# Designing a minibinder against a LuxR-type regulator, one trial at a time

The target is a LuxR C-terminal-related transcriptional regulator from unclassified *Mesorhizobium*; the stretch used here may be one domain of it. Proteins of this family typically bind DNA through a helix-turn-helix domain.

Target sequence: MQGQLRTLYRLTPTEAAVATTIARGEGLQAVADELGISLTTARTHLQHVFEKTETRRQAGLVRLIAASGVYERQ

The site combines two kinds of surface. One is greasy, with Ile22, Leu28, Leu39, Leu46 and Phe50. The other is polar and strongly positive, with Gln29, Thr40, Gln47 and three arginines: Arg43, Arg56 and Arg57.

The binder is a 79-residue minibinder that meets this site mainly through its first two helices and the loop between them.

Starting design: SMKGLSKAERIKVAMNRLFMPPADGPPDPELTKLLAKLEKAKSAKAKLKVAKSPKFRKLVRKQSKEAREALRELIEALQ

Here is the predicted structure of the unmutated complex.
Amino acid sequence: MQGQLRTLYRLTPTEAAVATTIARGEGLQAVADELGISLTTARTHLQHVFEKTETRRQAGLVRLIAASGVYERQ
Amino acid sequence: SMKGLSKAERIKVAMNRLFMPPADGPPDPELTKLLAKLEKAKSAKAKLKVAKSPKFRKLVRKQSKEAREALRELIEALQ
């Protein structure tokens, strides 16, 4: 759940939405489209997500979210 | 591989890959500025002008091998 990610990693609401979308494998354009923001802005949010979650790549973020059970409970 | 994708789809995939942030450390601010310029360019010709500039190529190569590969694919798809 995005709320659990926000609490655990101090993500903003936007950053949590970015993290969730990227973990689904939908890519940065899907983030931009869903949030109504530029690719450039989406890139900045994703950089902050990687820094705050201490993950280095999309695959690390996917594993972190899967381990939390977010997708299975929704 | 982009086999079976339309030109527009290949451009989108390459742009997504090119815009991924670096895995370690803060993104280069000048690269971020040029990526914004690339995104705002509306035609293939205008995008190619940014994409082929020596400064942009140097900064992309410096960020990562993955970014360099994405840029190559973007240029190819735009041509």

Structures and outcomes alike are computed: they are a structural model's likely but untested predictions. Each trial mutates the best design so far, called the baseline. Every mutated residue belongs to the binder.

## Trial 1: Phe19 to Leu, Ala36 to Thr

Can you tell me whether predicted binding gets better or worse with Phe19 to Leu plus Ala36 to Thr? Phe19, on helix 1, packs against the target's Leu39 and Thr40, and its backbone hydrogen-bonds to Arg43. Ala36, on helix 2, packs against Thr40.

Worse, most likely, and by a wide margin. The model cannot place the variant reliably, so there are no new contacts to read. Leucine is greasy but lacks the aromatic ring, which may leave the pocket less well filled. The baseline stays.

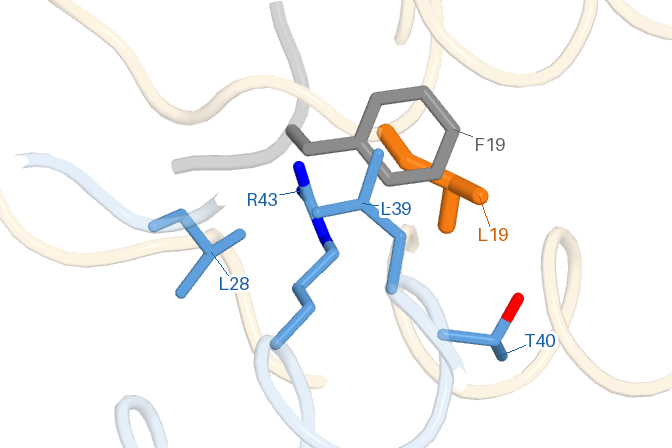
Phe19 to Leu beside the target's Leu28, Leu39, Thr40 and Arg43, with the old side chain in gray, the new one in orange and target residues in blue. The close-ups each come from a single predicted structure, whose polar contacts are dashed; the text goes by what most predictions agree on, which may be fewer bonds.

## Trial 2: Phe19 to Arg, Met20 to Glu, Pro21 to Met

Evaluate Phe19 to Arg, Met20 to Glu and Pro21 to Met together: better binder, worse binder, or equivalent? Phe19 has the contacts just described. Met20 packs on the target's Leu46, and Pro21 lies across Arg43, Leu46, Gln47 and Phe50.

A much worse binder, by prediction, and again without a trustworthy pose. Two charged side chains replace greasy ones next to target leucines, which probably costs more than it returns. The baseline is unchanged.

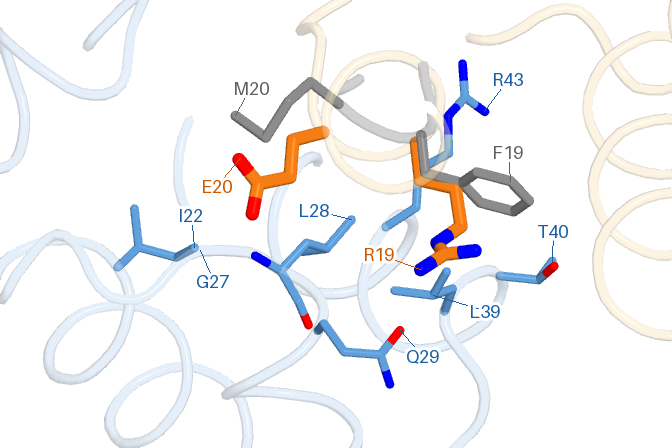
Phe19 to Arg and Met20 to Glu, laid onto the earlier design's pose, near the target's Ile22, Leu28, Leu39, Thr40 and Arg43.

## Trial 3: Gly25 to Tyr, Glu39 to Gly, Glu66 to Tyr

Is this triple variant predicted to strengthen or weaken binding? Gly25, in the loop after helix 1, hydrogen-bonds through its backbone to the target's Gln47. Glu39, on helix 2, packs on Ser38 and Leu39, and its side chain hydrogen-bonds to Thr40 and to the backbone of Leu39 and Thr40. Glu66, on helix 5, only grazes Arg57.

Predicted to weaken it, severely. No dependable interface emerges. Glycine has no side chain with which to replace glutamate's hydrogen bonds, a likely part of the loss, though the three mutations are not separated. The baseline holds.

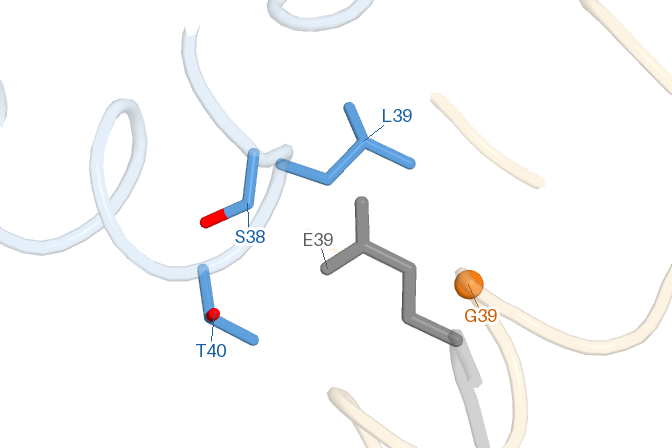
Glu39 to Gly beside the target's Ser38, Leu39 and Thr40.

## Trial 4: Pro22 to Thr, Thr32 to Asn

Gain, loss or no change from Pro22 to Thr with Thr32 to Asn? Pro22, near the end of helix 1, sits lightly against the target's Arg43 and Gln47. Thr32, on helix 2, lightly touches Thr40 and Arg43.

A predicted gain, and this pair becomes the baseline. Asn32 now hydrogen-bonds to Arg43, while Thr22 makes only slight contact with Arg56. Nearby, Ala23 gains a backbone-to-backbone hydrogen bond with Arg56. Met15 stops packing on Leu39, and Gln63 gives up a hydrogen bond to Arg43. Asparagine's polar side chain plausibly suits the arginine, but the pair shares the credit.

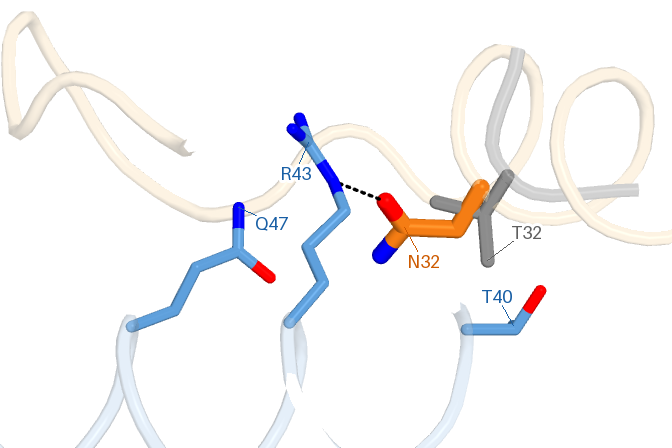
Thr32 to Asn near the target's Thr40, Arg43 and Gln47.

## Trial 5: Leu18 to Glu, Gln63 to Met

Does the Leu18 to Glu, Gln63 to Met variant retain less predicted affinity than the baseline? Both old residues, Leu18 on helix 1 and Gln63 in a loop, make only marginal contact with the target's Arg43.

Yes, it is expected to retain far less. On paper a glutamate could attract Arg43, yet the model finds no convincing pose. The old contacts are too slight to explain so large a drop. The baseline stays.

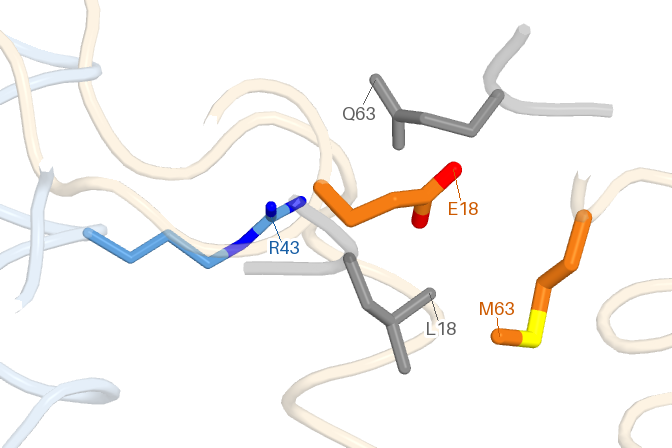
Leu18 to Glu and Gln63 to Met, laid onto the earlier design's pose, near the target's Arg43.

## Trial 6: Met15 to Ile, Phe19 to Ala, Pro27 to Val

What is the expected effect of Met15 to Ile, Phe19 to Ala and Pro27 to Val on binding? Met15 brushes the target's Leu39, Phe19 packs on Leu39 and Thr40, and Pro27, in the loop, packs on Gln47.

Expected to diminish it greatly. Ala19 still reaches Leu39 and keeps the backbone hydrogen bond to Arg43, but loses Thr40. Ile15 touches Leu39 as lightly as before, and Val27 has a weaker hold on Gln47. Glu39 also loses its hydrogen bonds to Thr40, outweighing new contacts from Thr22 to Arg57 and Gln63 to Arg43. Alanine is probably too small to fill phenylalanine's place. The baseline stands.

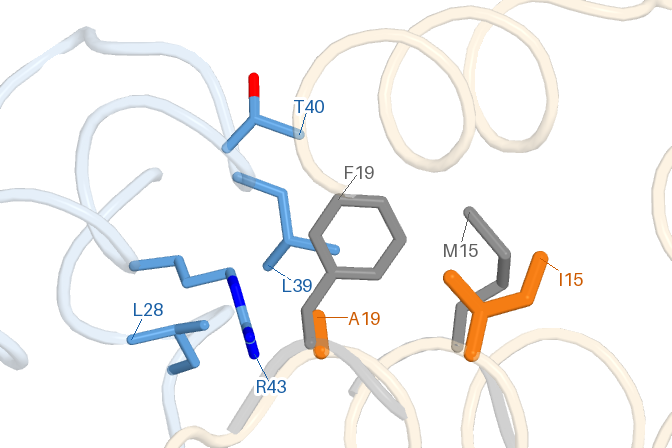
Phe19 to Ala and Met15 to Ile beside the target's Leu28, Leu39, Thr40 and Arg43.

## Trial 7: Lys12 to Gln, Asp24 to Tyr

Does predicted binding get worse or better with Lys12 to Gln plus Asp24 to Tyr? Lys12, on helix 1, packs on the target's Gln29. Asp24, in the loop, forms a salt bridge with Arg56.

Worse, most likely, though less drastically than in the trials that lost their pose. Gln12 keeps its packing and adds a hydrogen bond to Gln29. Tyr24 packs on Phe50 and Arg56, but the salt bridge is gone, and Ala23 loses its contacts with Arg56. Giving up a negative charge beside an arginine is the likelier cost. The baseline is kept.

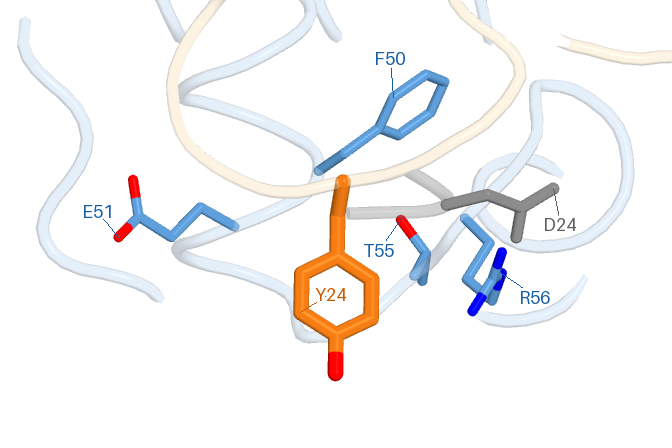
Asp24 to Tyr, with the old binder laid onto the new pose, near the target's Phe50, Glu51, Thr55 and Arg56.

## Trial 8: Leu31 to Glu, Leu35 to Ala

Evaluate Leu31 to Glu with Leu35 to Ala: better binder, worse binder, or equivalent? Both sit on helix 2. Leu31 lightly touches the target's Arg43, while Leu35 packs on it.

A far worse binder, by prediction. Glu31 does form a salt bridge with Arg43, and Asn16 and Met20 pick up contacts with Leu28 and Gly27. Ala35, however, no longer packs on Arg43 and only skims Thr40. Its smaller side chain may leave a gap that the new salt bridge does not repay. The baseline remains.

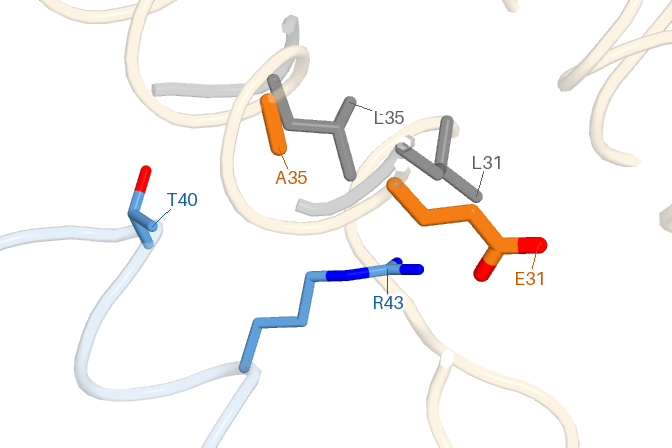
Leu35 to Ala and Leu31 to Glu near the target's Thr40 and Arg43.

## Trial 9: Phe19 to Ser, Ala36 to Arg

Is Phe19 to Ser with Ala36 to Arg predicted to strengthen or weaken binding? Phe19 still packs on the target's Leu39 and Thr40, and Ala36 on Thr40.

Predicted to weaken it, by a large margin, with no pose worth trusting. Serine is small and polar where the phenylalanine was large and greasy, a poor match for Leu39. The arginine's share cannot be separated. The baseline carries on.

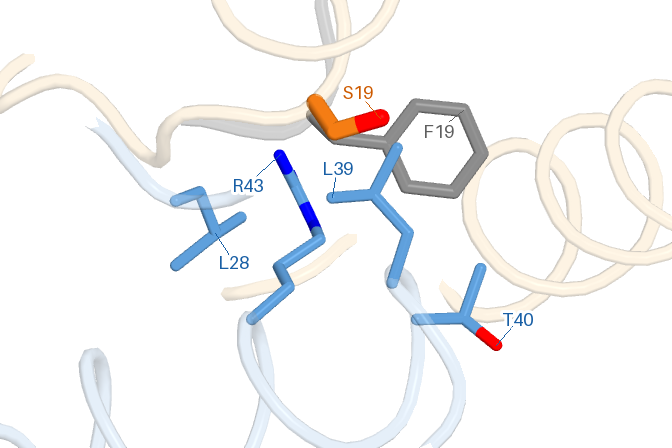
Phe19 to Ser beside the target's Leu28, Leu39, Thr40 and Arg43.

## Trial 10: Lys12 to Thr, Pro27 to Arg, Asn32 to Tyr

Gain, loss or no change from these three mutations? Lys12 packs on the target's Gln29, Pro27 packs on Gln47, and Asn32 hydrogen-bonds to Arg43.

A large predicted loss. The model settles on no clear arrangement, so the contacts cannot say which mutation hurts most. Tyrosine is much bulkier than asparagine and may not fit in the same space. The baseline stays.

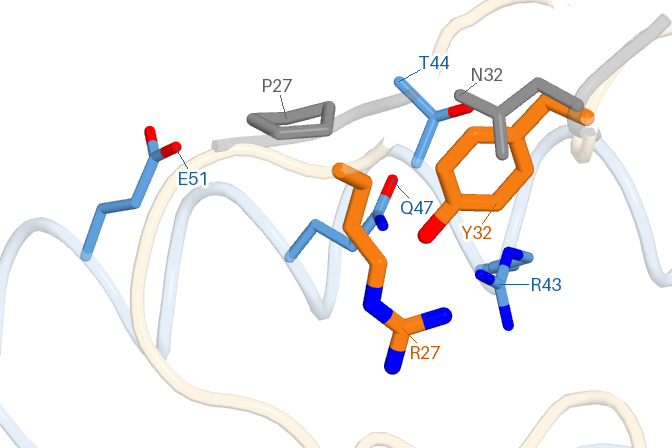
Asn32 to Tyr and Pro27 to Arg, laid onto the earlier design's pose, near the target's Arg43, Thr44, Gln47 and Glu51.

## Trial 11: Pro21 to Val, Ser64 to Glu

Does the Pro21 to Val, Ser64 to Glu variant retain less predicted affinity than the baseline? Pro21 packs on the target's Arg43, Leu46, Gln47 and Phe50. Ser64, in a loop, has no steady contact.

No, it is predicted to hold more, and it becomes the baseline. Glu64 forms salt bridges with Arg56 and Arg57, while Val21 touches nothing steadily. Phe19 now also packs on Arg43, Met20 on Ile22, and Thr22's backbone hydrogen-bonds to Arg43. In exchange, Ala23 loses its contacts with Arg56, and Ala36 its packing on Thr40. A side chain long enough to reach the arginines probably helps, though the two mutations came together.

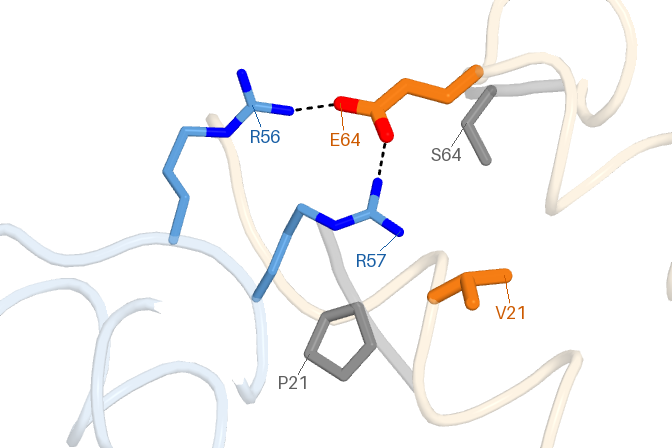
Pro21 to Val and Ser64 to Glu, with the old binder laid onto the new pose, near the target's Arg56 and Arg57.

## Trial 12: Met20 to Val, Asn32 to Tyr, Glu39 to Trp

What is the expected effect of Met20 to Val, Asn32 to Tyr and Glu39 to Trp? Met20 packs on the target's Ile22, Leu46 and Gln58. Asn32 hydrogen-bonds to Arg43. Glu39 packs on Leu39 and hydrogen-bonds to Thr40 and to the backbone of Leu39 and Thr40.

Expected to diminish binding greatly, with the pose left undefined. Tryptophan is far larger than glutamate and carries no charge, so it is unlikely to reproduce those hydrogen bonds. The other two mutations may contribute. The baseline is unchanged.

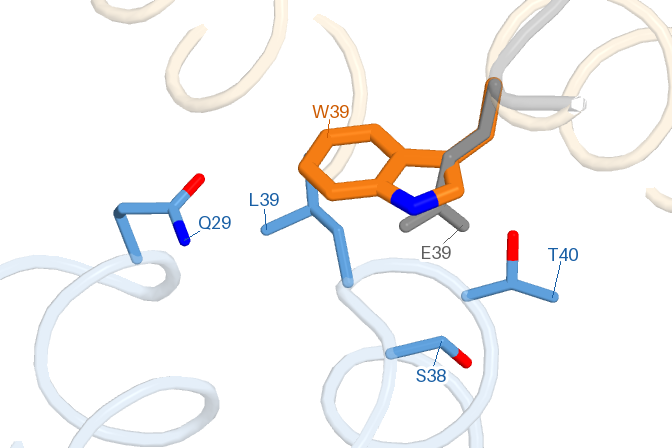
Glu39 to Trp, laid onto the earlier design's pose, beside the target's Gln29, Ser38, Leu39 and Thr40.

## Trial 13: Thr22 to Val, Glu39 to Gln

Does predicted binding get better or worse with Thr22 to Val plus Glu39 to Gln? Thr22 hydrogen-bonds to the target's Arg43 through both its backbone and its side chain. Glu39 keeps its hydrogen bonds to Leu39 and Thr40.

Worse, most likely, and by a lot; the model is unsure where the variant sits. Both replacements are close in size to the originals, so lost polarity at 22 and lost charge at 39 are the natural suspects. Which matters more is unknown. The baseline holds.

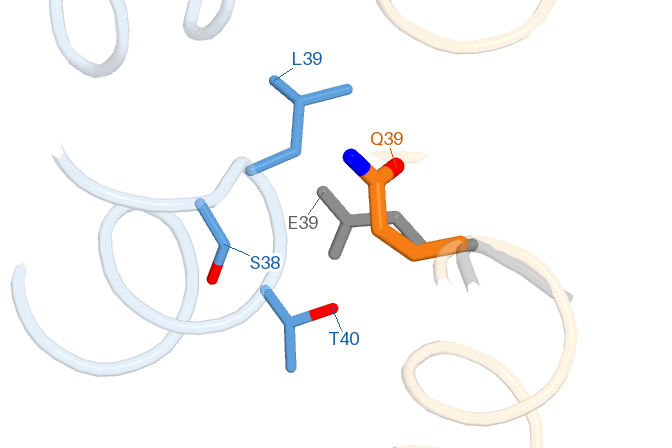
Glu39 to Gln beside the target's Ser38, Leu39 and Thr40.

## Trial 14: Ala23 to Gly, Glu64 to Asp

Evaluate Ala23 to Gly with Glu64 to Asp: better binder, worse binder, or equivalent? Ala23 packs on the target's Leu46 and Phe50. Glu64 bridges Arg56 and Arg57.

A worse binder, by prediction, though not a collapse. Gly23 has only faint contact with Arg43, Gln47 and Phe50. Asp64 keeps Arg57 but loses Arg56, consistent with its shorter reach. Asp24 gains a salt bridge with Arg57 and stops packing on Phe50. The baseline stays.

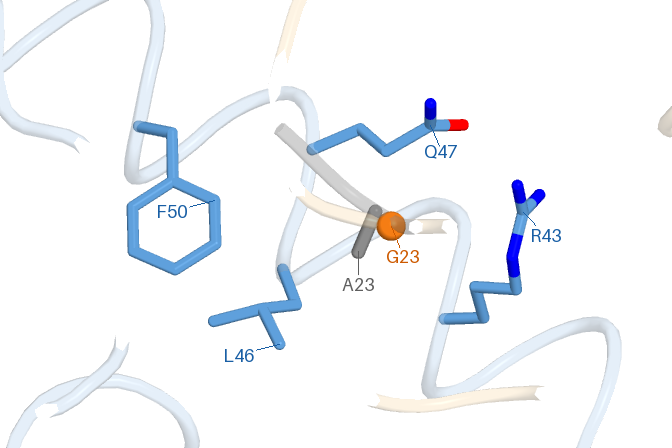
Ala23 to Gly near the target's Arg43, Leu46, Gln47 and Phe50.

## Trial 15: Phe19 to Ile, Met20 to Phe, Glu66 to Leu

Is this triple variant predicted to strengthen or weaken binding? Phe19 packs on the target's Leu39, Thr40 and Arg43. Met20 covers Ile22, Leu46 and Gln58, and Glu66 now forms a salt bridge with Arg57.

Predicted to weaken it substantially, with no settled pose. All three replacements are greasy, so greasiness alone does not seem to be enough: shape probably matters at 19 and 20, and charge at 66. The baseline remains.

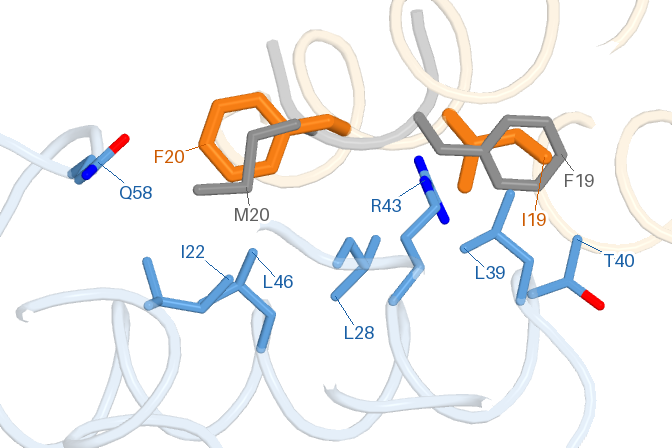
Phe19 to Ile and Met20 to Phe beside the target's Ile22, Leu28, Leu39, Thr40, Arg43, Leu46 and Gln58.

## Trial 16: Asp28 to Asn, Leu35 to Ile, Glu64 to Arg

Gain, loss or no change from Asp28 to Asn, Leu35 to Ile and Glu64 to Arg? Asp28, in the loop, has no steady contact. Leu35 packs on the target's Arg43, and Glu64 holds its two salt bridges.

A predicted gain, and the trio joins the baseline. Ile35 still packs on Arg43, as expected from a side chain of similar size and greasiness. Arg64 packs on Arg57 despite the like charges, and Asn28 remains without steady contact. Asn16 now packs on Leu39, and Asn32 adds a hydrogen bond to Gln47. Losing the salt bridges should hurt, so the contacts do not fully explain the gain.

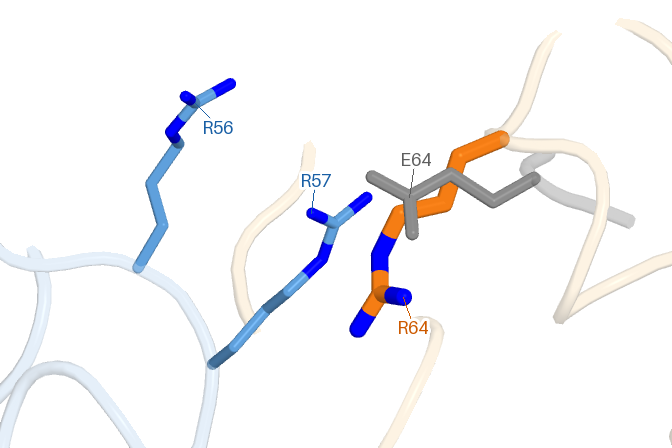
Glu64 to Arg near the target's Arg56 and Arg57.

## Trial 17: Gly25 to Ala, Ser53 to Thr, Arg72 to Lys

Does the Gly25 to Ala, Ser53 to Thr, Arg72 to Lys variant retain less predicted affinity than the baseline? None of the three old residues has a steady contact with the target.

No, it is predicted to hold more, and it becomes the baseline. Ala25 packs on Arg56 and hydrogen-bonds to it through its backbone; Thr53 and Lys72 still touch nothing steadily. Asp24 gains a salt bridge with Arg57. Ala23 shifts its packing from Leu46 to Arg43, and Asn16 loses some contact with Gln29 and Leu39. Alanine's small side chain probably adds contact without crowding the loop, though the other two mutations cannot be ruled out.

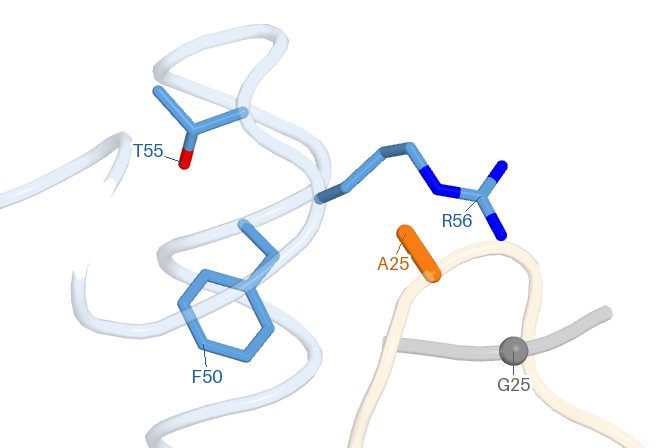
Gly25 to Ala near the target's Phe50, Thr55 and Arg56.

## Trial 18: Ala25 to Val, Arg64 to Ile

What is the expected effect of Ala25 to Val with Arg64 to Ile? Ala25 has the packing and backbone hydrogen bonds to the target's Arg56 just described, and Arg64 packs on Arg57.

Expected to diminish binding severely, with no reliable pose. Removing the like charge near Arg57 brings no visible benefit. Valine's extra bulk may not fit in the tight loop, but the change at 64 could matter too. The baseline stands.

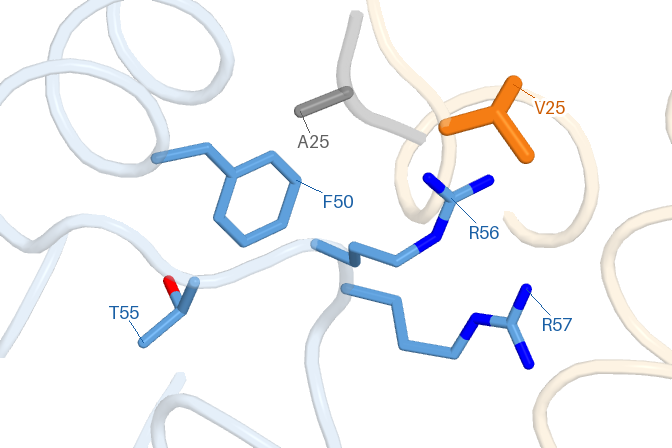
Ala25 to Val, laid onto the earlier design's pose, near the target's Phe50, Thr55, Arg56 and Arg57.

## Trial 19: Phe19 to Leu, Asn32 to His

Does predicted binding get worse or better with Phe19 to Leu plus Asn32 to His? Phe19 packs on the target's Leu39, Thr40 and Arg43. Asn32 hydrogen-bonds to Arg43 and Gln47.

Much worse, most likely. Leu19 keeps Leu39, Arg43 and the backbone hydrogen bond but loses Thr40; His32 keeps Arg43 but loses Gln47. Ala25 also stops packing on Arg56, while Pro27 gains contact with Glu51. The smaller, ringless leucine probably fills less of the pocket. The baseline stays as it was.

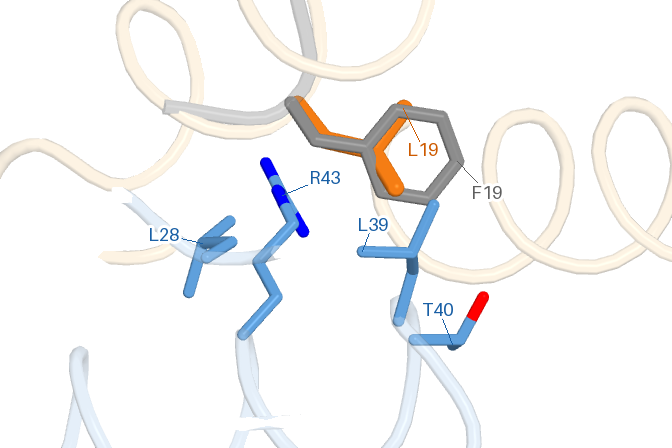
Phe19 to Leu beside the target's Leu28, Leu39, Thr40 and Arg43.

## The best design and what this target wants

The best design is the one that emerged from Trial 17, predicted to bind far better than the start.

Best design: SMKGLSKAERIKVAMNRLFMVTADAPPNPELNKLIAKLEKAKSAKAKLKVAKTPKFRKLVRKQRKEAREALKELIEALQ

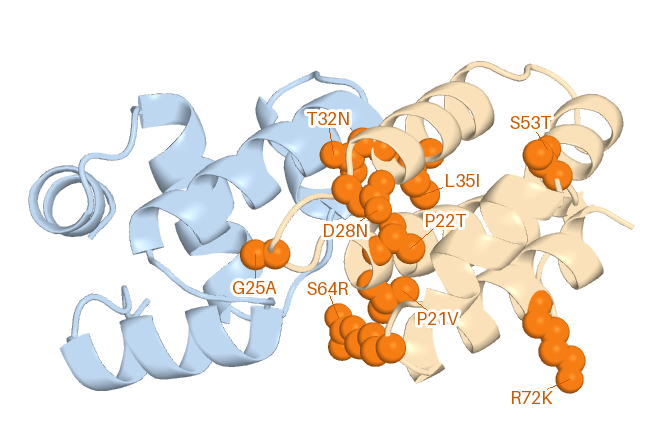
The whole complex, with the target in pale blue, the binder in pale orange and the side chains that differ from the start as orange spheres.

The predictions favor a large aromatic residue at 19, against the target's Leu39, Thr40 and Arg43. Leucine, isoleucine, alanine, serine and arginine all do far worse there, though always alongside other mutations. Next to it, methionine at 20 suits the greasy patch; glutamate, valine and phenylalanine all appear in failed combinations.

On helix 2, glutamate at 39 looks hard to replace: glycine, tryptophan and glutamine all accompany large losses. Position 32 favors a compact polar residue such as asparagine, with tyrosine and histidine both in losing variants. Position 35 wants a greasy side chain with some bulk, since isoleucine is tolerated while alanine comes with a steep loss.

Around the arginines, the picture is more mixed. Threonine at 22 and aspartate at 24 offer useful polarity or charge, and alanine at 25 seems to suit a loop with little room for tyrosine or valine. At 64, both glutamate and arginine appear in improved designs, so reach may matter as much as charge.

The things to avoid are shrinking the aromatic anchor, putting charge into the greasy patch, crowding the loop, and trading an established contact for a single new salt bridge. Since most mutations were tried in groups, these are leanings to test one residue at a time.